# A minibinder against an Acereae endonuclease/exonuclease/phosphatase domain-containing protein

The binder covered a surface made mostly of strands and their adjoining loops, with exposed backbone, hydrophobic side chains and several acidic residues. This surface belonged to an endonuclease/exonuclease/phosphatase domain-containing protein from Acereae. All structures and binding effects reported here were computed, and none were measured.

Target sequence: MKTLVWNVRGFGNTRAFQVLLRLKQKHNPDLLFLVETKTDHVHMENVRVKLGFVSTLVVDSIERNGGLCLFWSSQVDINLFSFSQYHIDIQVSSHRDLLWRFTRFLWSSGGGSTASWIDIVTST

Starting binder, 86 residues: MSTEEIQAKLPNELNKLRDELKEAKDKKELKKVKKKVKKFNKKVNKAIKNLPKDKDLRRVDKSVLLSLPSMIKSRVKRTKKAIAAQ

In silico complex, binder last:
């Protein structure tokens, strides 16, 4: 299972979408987690369709602060345990293969980086 | 609509339905769980309609509530496919 985490710092332009499309094509992740999207569920649902993910979980930003989005493929299942403006707590599993179970907390705080970053996590 | 319903009860019900869908082994079992899914989706839609008018509090909860029917629909589709492949 491959997970991609991207702090986009605003997913409001075509440049960010083109980067995401290239990352999806290059890495073909099973789980894609975007933080600091600064947008809403309507926008992210359109992105889901364009990227070909089967489902999404979106936490809308408030006044362009925060915004979380999770996309996943048909290879995994998501259990939702908790959420807030600043986190999504999930369990990830597969129904056909024993893949990894993991809970992911991401803390979205107002302090930190002024730049976007990408993290790629591969589990077997 | 209470915070507990949105933050705990509905996500817990979703997770329970996902587990039931994973364990459904034939069309009869799937049909029983799909009836529960239909009731769950109605409950979610009602929760969205009853959200407080305060835009900031409503926005986070609304976006997550809007995601829940899509999440369970995806699981139903996968279970249906798995049964057909048996």
């Amino acid at each position: 299972m491959k997970t991609l985490v991207w702090n986009v710092r605003g997913f409001g332009n075509t440049r960010a979408f083109q980067v995401l499309l290239r990352l999806k094509q290059k890495h073909n992740p099973d789980l894609l987690f975007l933080v600091e999207t600064k947008t809403d569920h309507v926008h992210m649902e359109n992105v889901r369709v364009k990227l070909g993910f089967v489902s999404t979980l979106v936490v809308d930003s408030i006044e362009r602060n925060g915004g979380l989005c999770l996309f996943w493929s048909s290879q995994v299942d998501i259990n939702l345990f908790s959420f807030s403006q600043y986190h999504i707590d999930i369990q990830v599993s597969s129904h056909r293969d024993l893949l990894w179970r993991f809970t992911r907390f991401l803390w979205s705080s107002g302090g930190g980086s002024t730049a976007s970053w990408i993290d790629i996590v591969t589990s077997t | 609509m209470s915070t507990e319903e949105i933050q705990a009860k509905l996500p817990n019900e979703l997770n329970k339905l996902r587990d039931e869908l994973k364990e459904a082994k034939d069309k009869k079992e799937l049909k029983k769980v799909k009836k529960k899914v239909k009731k769950f989706n109605k409950k979610v839609n009602k929760a969205i309609k009853n959200l407080p008018k305060d835009k900031d509090l409503r926005r986070v909860d609304k976006s997550v509530l809007l995601s829940l029917p899509s999440m369970i629909k995806s699981r139903v589709k996968r279970t249906k496919k798995a049964i057909a492949a048996q």

Binder helix 1 lay against target D77, N79, L80 and F83. Helix 3 ran across target H41, the L57–D60 stretch and W72, and also reached D77 and F83. Each round changed the baseline, meaning the best design up to that point.

## Helix 3 and its flanking contacts

In round 1, D56R+S74M+R75Y was predicted to reduce affinity relative to the baseline. Binder M74 settled against target V54, while R56 only grazed target E63. Binder Y75 traded a salt bridge with target D77 for a hydrogen bond to the I78 backbone, and binder R18 also lost its bridge to D77. Poorer charge pairing may have contributed.

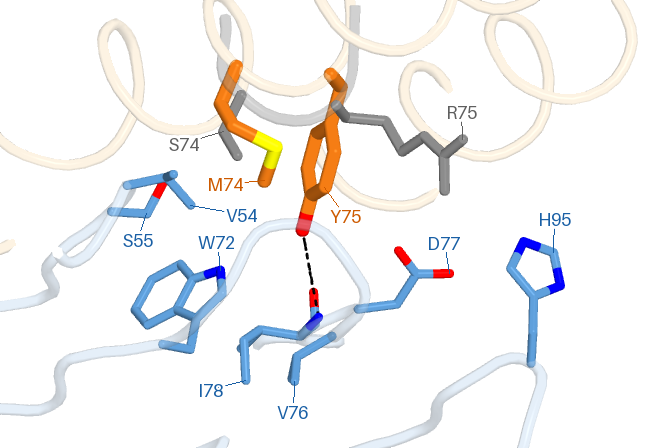
S74M+R75Y near target V54, D77 and I78, with old side chains gray, new ones orange and target residues blue. Throughout, dashed lines are the polar contacts of just the one model drawn; the text goes by what most predictions agree on, which may be fewer bonds.

Round 2 placed D56L+L68I+A82L on the binder, and predicted binding fell below the baseline. Binder L56 removed a like-charge pairing with target E63 but could offer it no hydrogen bond. Binder I68 reached target L80 and F83, and L82 found no steady partner. Helix 1 lost packing against target N79 and D77, possibly offsetting the gains.

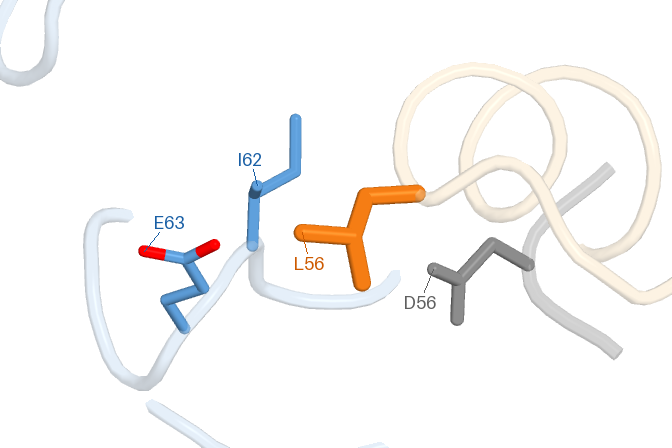
D56L beside target I62 and E63.

The computed effect of Q7V+V64L+L68I in round 3 was strongly unfavorable. Binder V7 kept the contact with target F83, L64 added target V59 and I88 to its partners, and I68 rested on target L80. Helix 1 again lost packing at target N79 and D77, so the reshaped hydrophobic face may have shifted the binder.

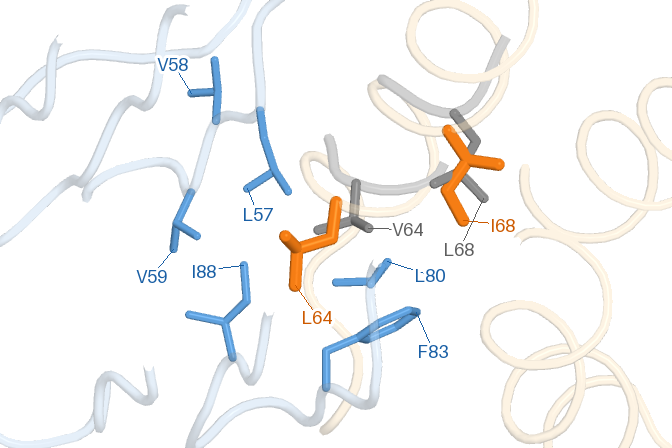
V64L+L68I among target L57, V59, L80, F83 and I88.

Under P11K+D61E+S63G in round 4, modelled affinity dropped sharply. No reliable bound arrangement emerged. In the baseline, binder P11 had touched target L80, D61 had skimmed F83, and S63 had hydrogen-bonded to the backbone of target V58 and D60. Glycine lacks serine's hydroxyl and tends to destabilize helices, though its share of the loss was unknown.

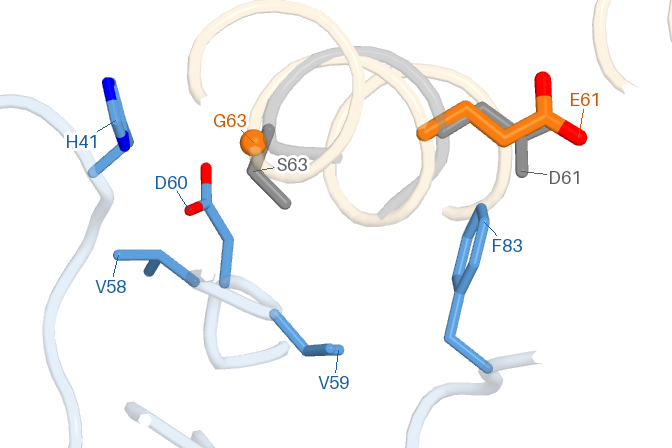
S63G+D61E near target H41, V58, D60 and F83.

The P11Y+L66R+M71L variant of round 5 was expected to bind far less avidly than the baseline. Its placement was also uncertain, so new contacts could not be assigned. The three original binder residues had lain against target L80, H41 and W72, respectively, and any of those fits could have been disturbed.

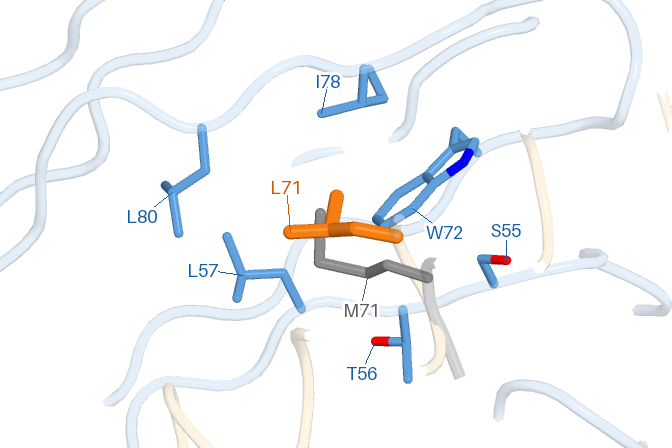
M71L near target L57, W72 and I78.

## The target's D77–L80 strand and its surroundings

In round 6, A82L alone was predicted to preserve affinity, and the baseline was kept. Binder L82 reached target H95, where alanine had made no steady contact, while binder R78 let go of target S74. Gain and loss may have cancelled.

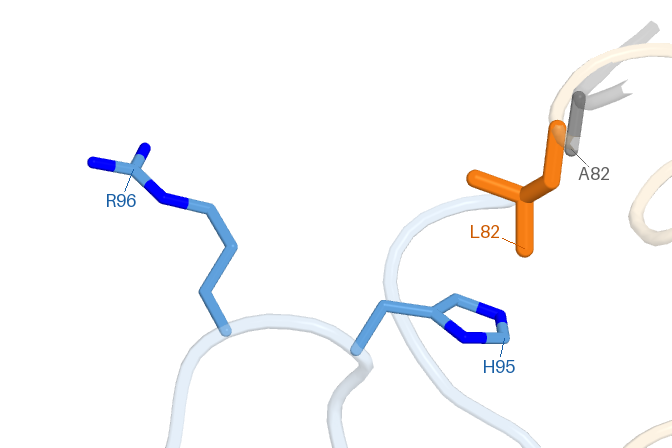
A82L beside target H95 and R96.

Round 7 introduced R59F+R75H+R78I, and predicted binding went down. Binder F59 made a backbone hydrogen bond with target Q85. However, H75 and I78 gave up the arginines' salt bridges to target D77, binder R18 lost its own, and position 78 no longer bonded to the target backbone. As in round 1, the loss coincided with reduced charge pairing at D77.

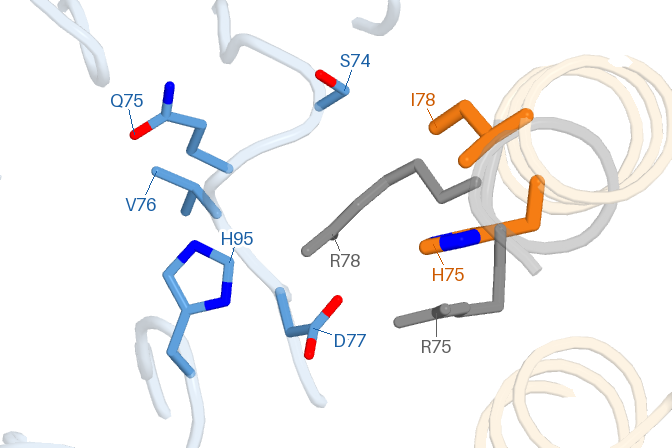
R78I+R75H near target S74, V76 and D77.

The computed effect of N15D in round 8 was unfavorable. Binder N15 had lain against target N79 and hydrogen-bonded to the L80 backbone, whereas D15 only brushed N79. Aspartate has a similar shape but cannot donate a side-chain hydrogen bond, which probably mattered at this exposed strand edge.

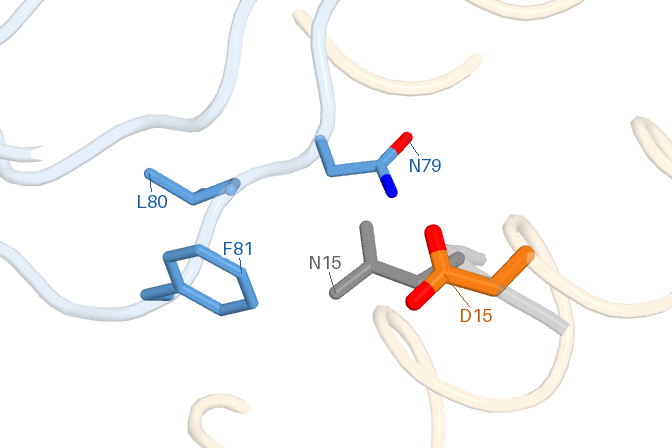
N15D beside target N79, L80 and F81.

## The target's E63 loop and the W72 and H41 patches

Under D56N in round 9, modelled affinity rose, and this variant became the baseline. Binder D56 had touched target I62 while holding a negative charge close to E63. N56 hydrogen-bonded to E63 instead, apparently turning repulsion into attraction. Arginine and leucine had also removed that negative charge, but neither had formed this bond, and both had come with other changes.

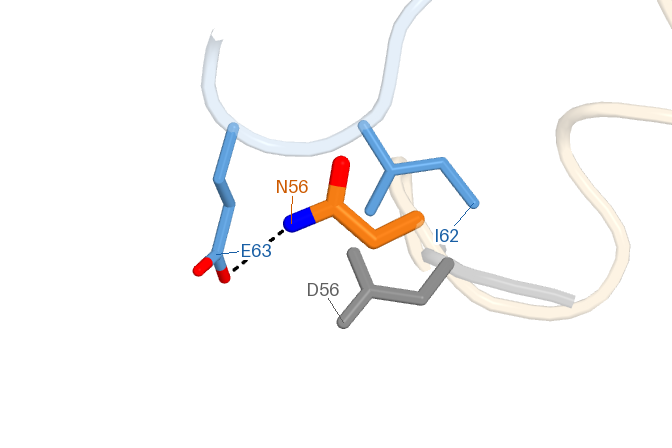
D56N beside target I62 and E63.

The L68V+S70V+M71K variant of round 10 was expected to bind far less avidly than the new baseline. The model gave no dependable placement. Binder L68 and S70 had touched the target only lightly, but M71 had nestled against target L57 and W72. A charged lysine plausibly suited that hydrophobic patch poorly, although it was not tested alone.

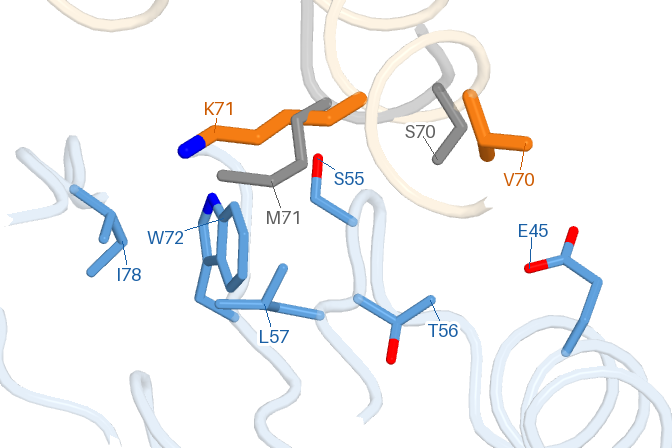
M71K+S70V near target S55, T56, L57 and W72.

In round 11, L14Y+R18K+L66E was predicted to enhance affinity, and all three changes were carried into the baseline. Binder E66 hydrogen-bonded to target H41, where leucine had offered only nonpolar contact. Binder Y14 came within light reach of target W72 and I78. K18 kept arginine's hydrogen bond to target N79 but not its salt bridge with D77, which binder R75 and R78 still engaged. No single change could be credited.

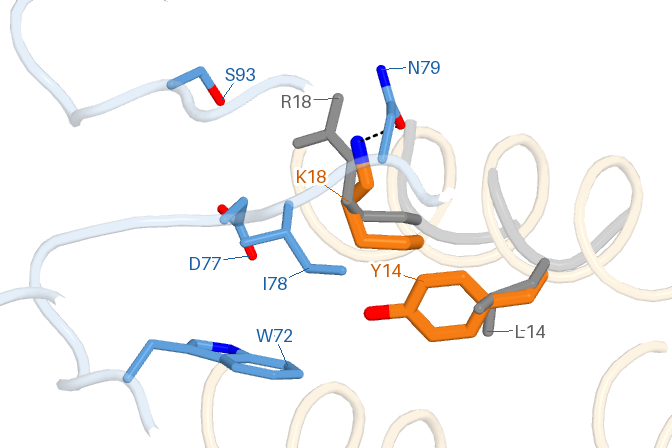
R18K+L14Y near target W72, D77, I78 and N79.

## The target's F83 edge and V54–S74 flank

Round 12 placed Q7E on the binder, and predicted binding fell far below the baseline. Binder E7 still touched target F83 and added S84. Farther away, binder R59 lost its salt bridge with target D60, and S63 lost its bond to the V58 backbone. The local contacts did not explain so large a drop.

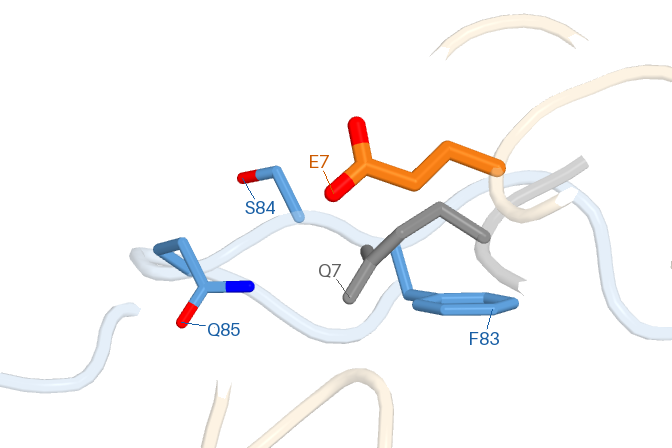
Q7E beside target F83, S84 and Q85.

The computed effect of R78L in round 13 was unfavorable. Binder L78 stayed against target S74 but could not reproduce arginine's salt bridge with D77 or its hydrogen bonds to the S74 and V76 backbone. A new bridge from binder K18 to target D77 apparently did not compensate.

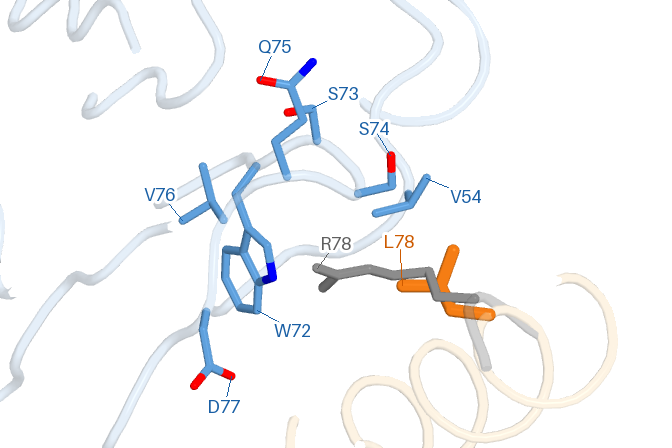
R78L near target S74, V76 and D77.

Under A8V+N12L+S74A in round 14, modelled affinity declined. Binder V8 and L12, at positions that had lacked steady contacts, approached target F81, with L12 fitting more closely. Binder A74 lost the hydrogen bond that serine made to the target V54 backbone in this baseline, one possible cost.

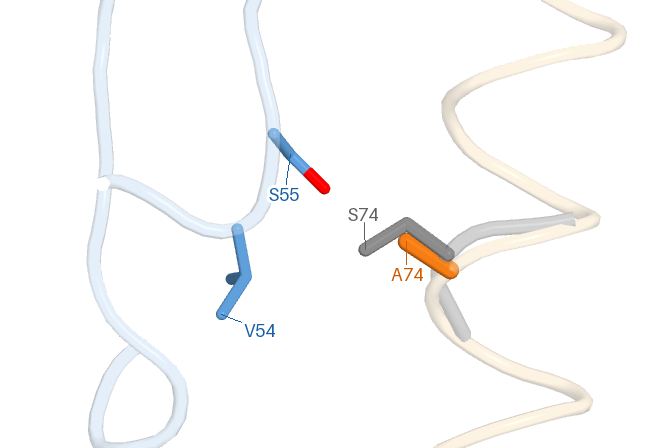
Binder change S74A beside target V54 and S55.

## The target's D60 loop and the helix 1 periphery

The L57A+R59K+D61H variant of round 15 was expected to bind about as well as the baseline, which was retained. Binder K59 exchanged arginine's salt bridge with target D60 for a hydrogen bond to the S61 backbone. Binder H61 made fuller contact with target F83 than aspartate had, and position 57 still had no steady partner. These exchanges appeared to balance.

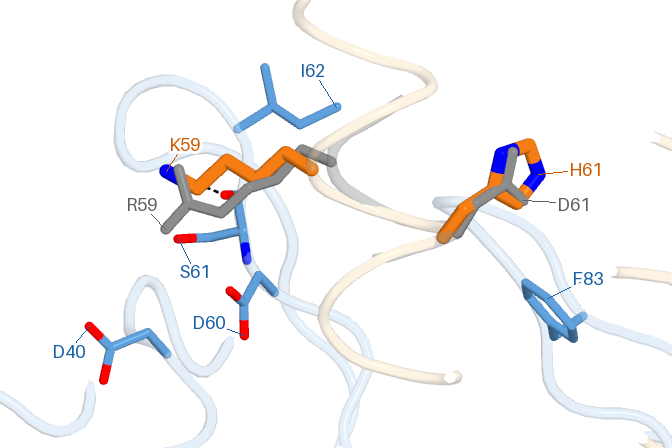
R59K+D61H near target D60, S61 and F83.

In round 16, Q7E+R59K+D61H was predicted to preserve affinity and was not adopted. Binder K59 and H61 repeated their round 15 contacts, while E7 only skimmed target F81 and F83. The large penalty of Q7E alone was absent, suggesting that its effect depended on the accompanying residues.

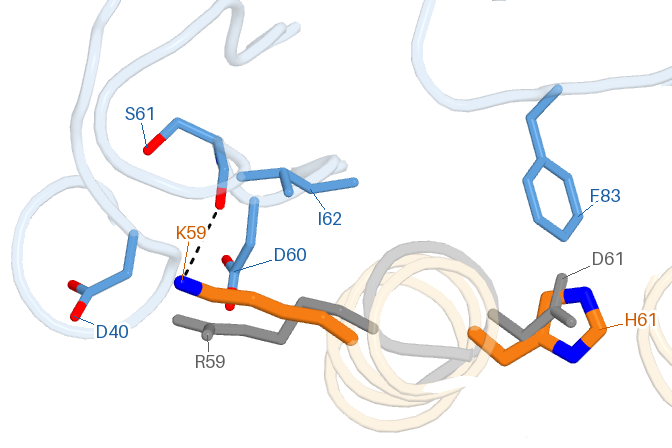
R59K+D61H near target D60, S61, I62 and F83.

Round 17 introduced N12L alone, and predicted binding went down. Neither asparagine nor leucine contacted the target steadily here. Binder S63 and V64 lost contacts with target V58 and L57, but the link to this distant change was unclear.

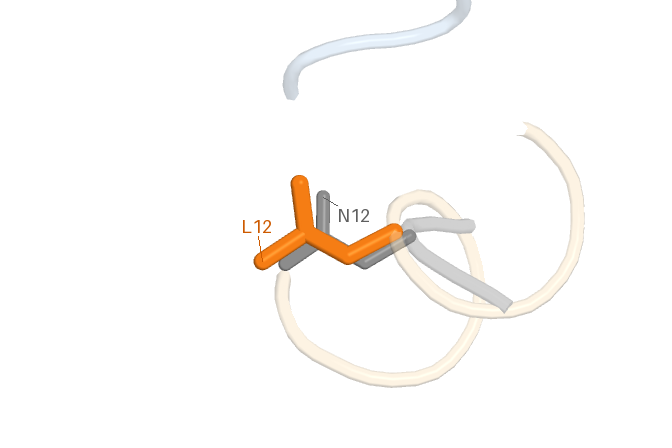
N12L, with no target residue close enough to be drawn.

The computed effect of Q7E+K9G+R78L in round 18 was unfavorable. Binder E7 added a backbone hydrogen bond with target F83, and position 9 remained without a steady partner. Binder L78 again lacked arginine's polar contacts, and R59 lost its bridge to target D60. The decline resembled that of R78L alone and was milder than that of Q7E alone.

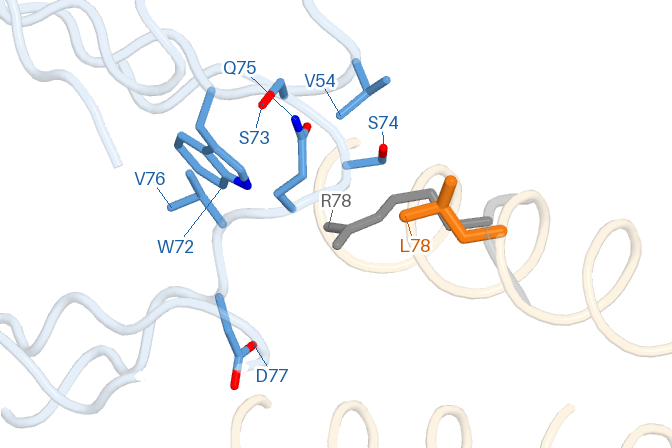
R78L near target S74, Q75, V76 and D77.

## The interface as a whole

The best design was the round 11 variant, carrying L14Y+R18K+D56N+L66E relative to the start. It was predicted to bind far better than the starting binder, and its interface was modelled with confidence.

Final sequence: MSTEEIQAKLPNEYNKLKDELKEAKDKKELKKVKKKVKKFNKKVNKAIKNLPKDKNLRRVDKSVLESLPSMIKSRVKRTKKAIAAQ

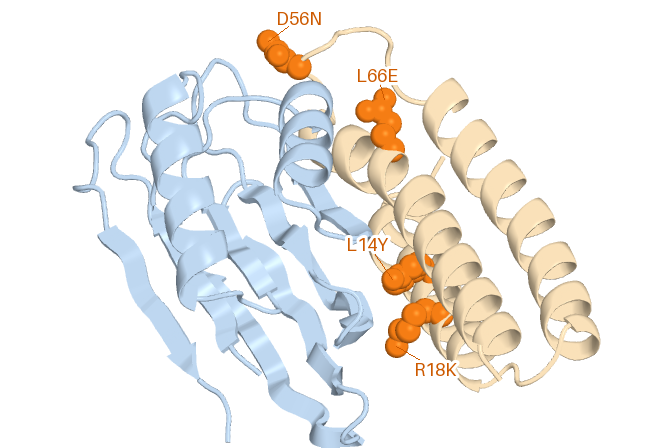
The final complex, with the target pale blue, the binder pale orange and side chains that differ from the start as orange spheres.

The predictions favored polar side chains matched to specific partners. Target D77 was best served by binder R75 and R78, with R78 also bonding to the target backbone, while lysine was accepted at binder position 18. Neutral asparagines suited binder positions 15 and 56, facing the target L80 backbone and E63. Binder S63, S67 and S74 supplied hydrogen bonds to the target backbone along V54–D60. Glutamate at binder position 66 paired with target H41, though its benefit was never isolated.

Binder P11, V60, V64 and M71 covered the hydrophobic surface formed by target L57, V59, W72, L80 and F83. Every variant that changed P11, V64 or M71 was predicted to bind far worse, although each carried other changes too. The predictions argued against aspartate at binder positions 15 and 56, leucine at 12, an unaccompanied glutamate at 7, and loss of the arginine at 78. Added hydrophobic contact at the margins brought no predicted gain in the variants tried.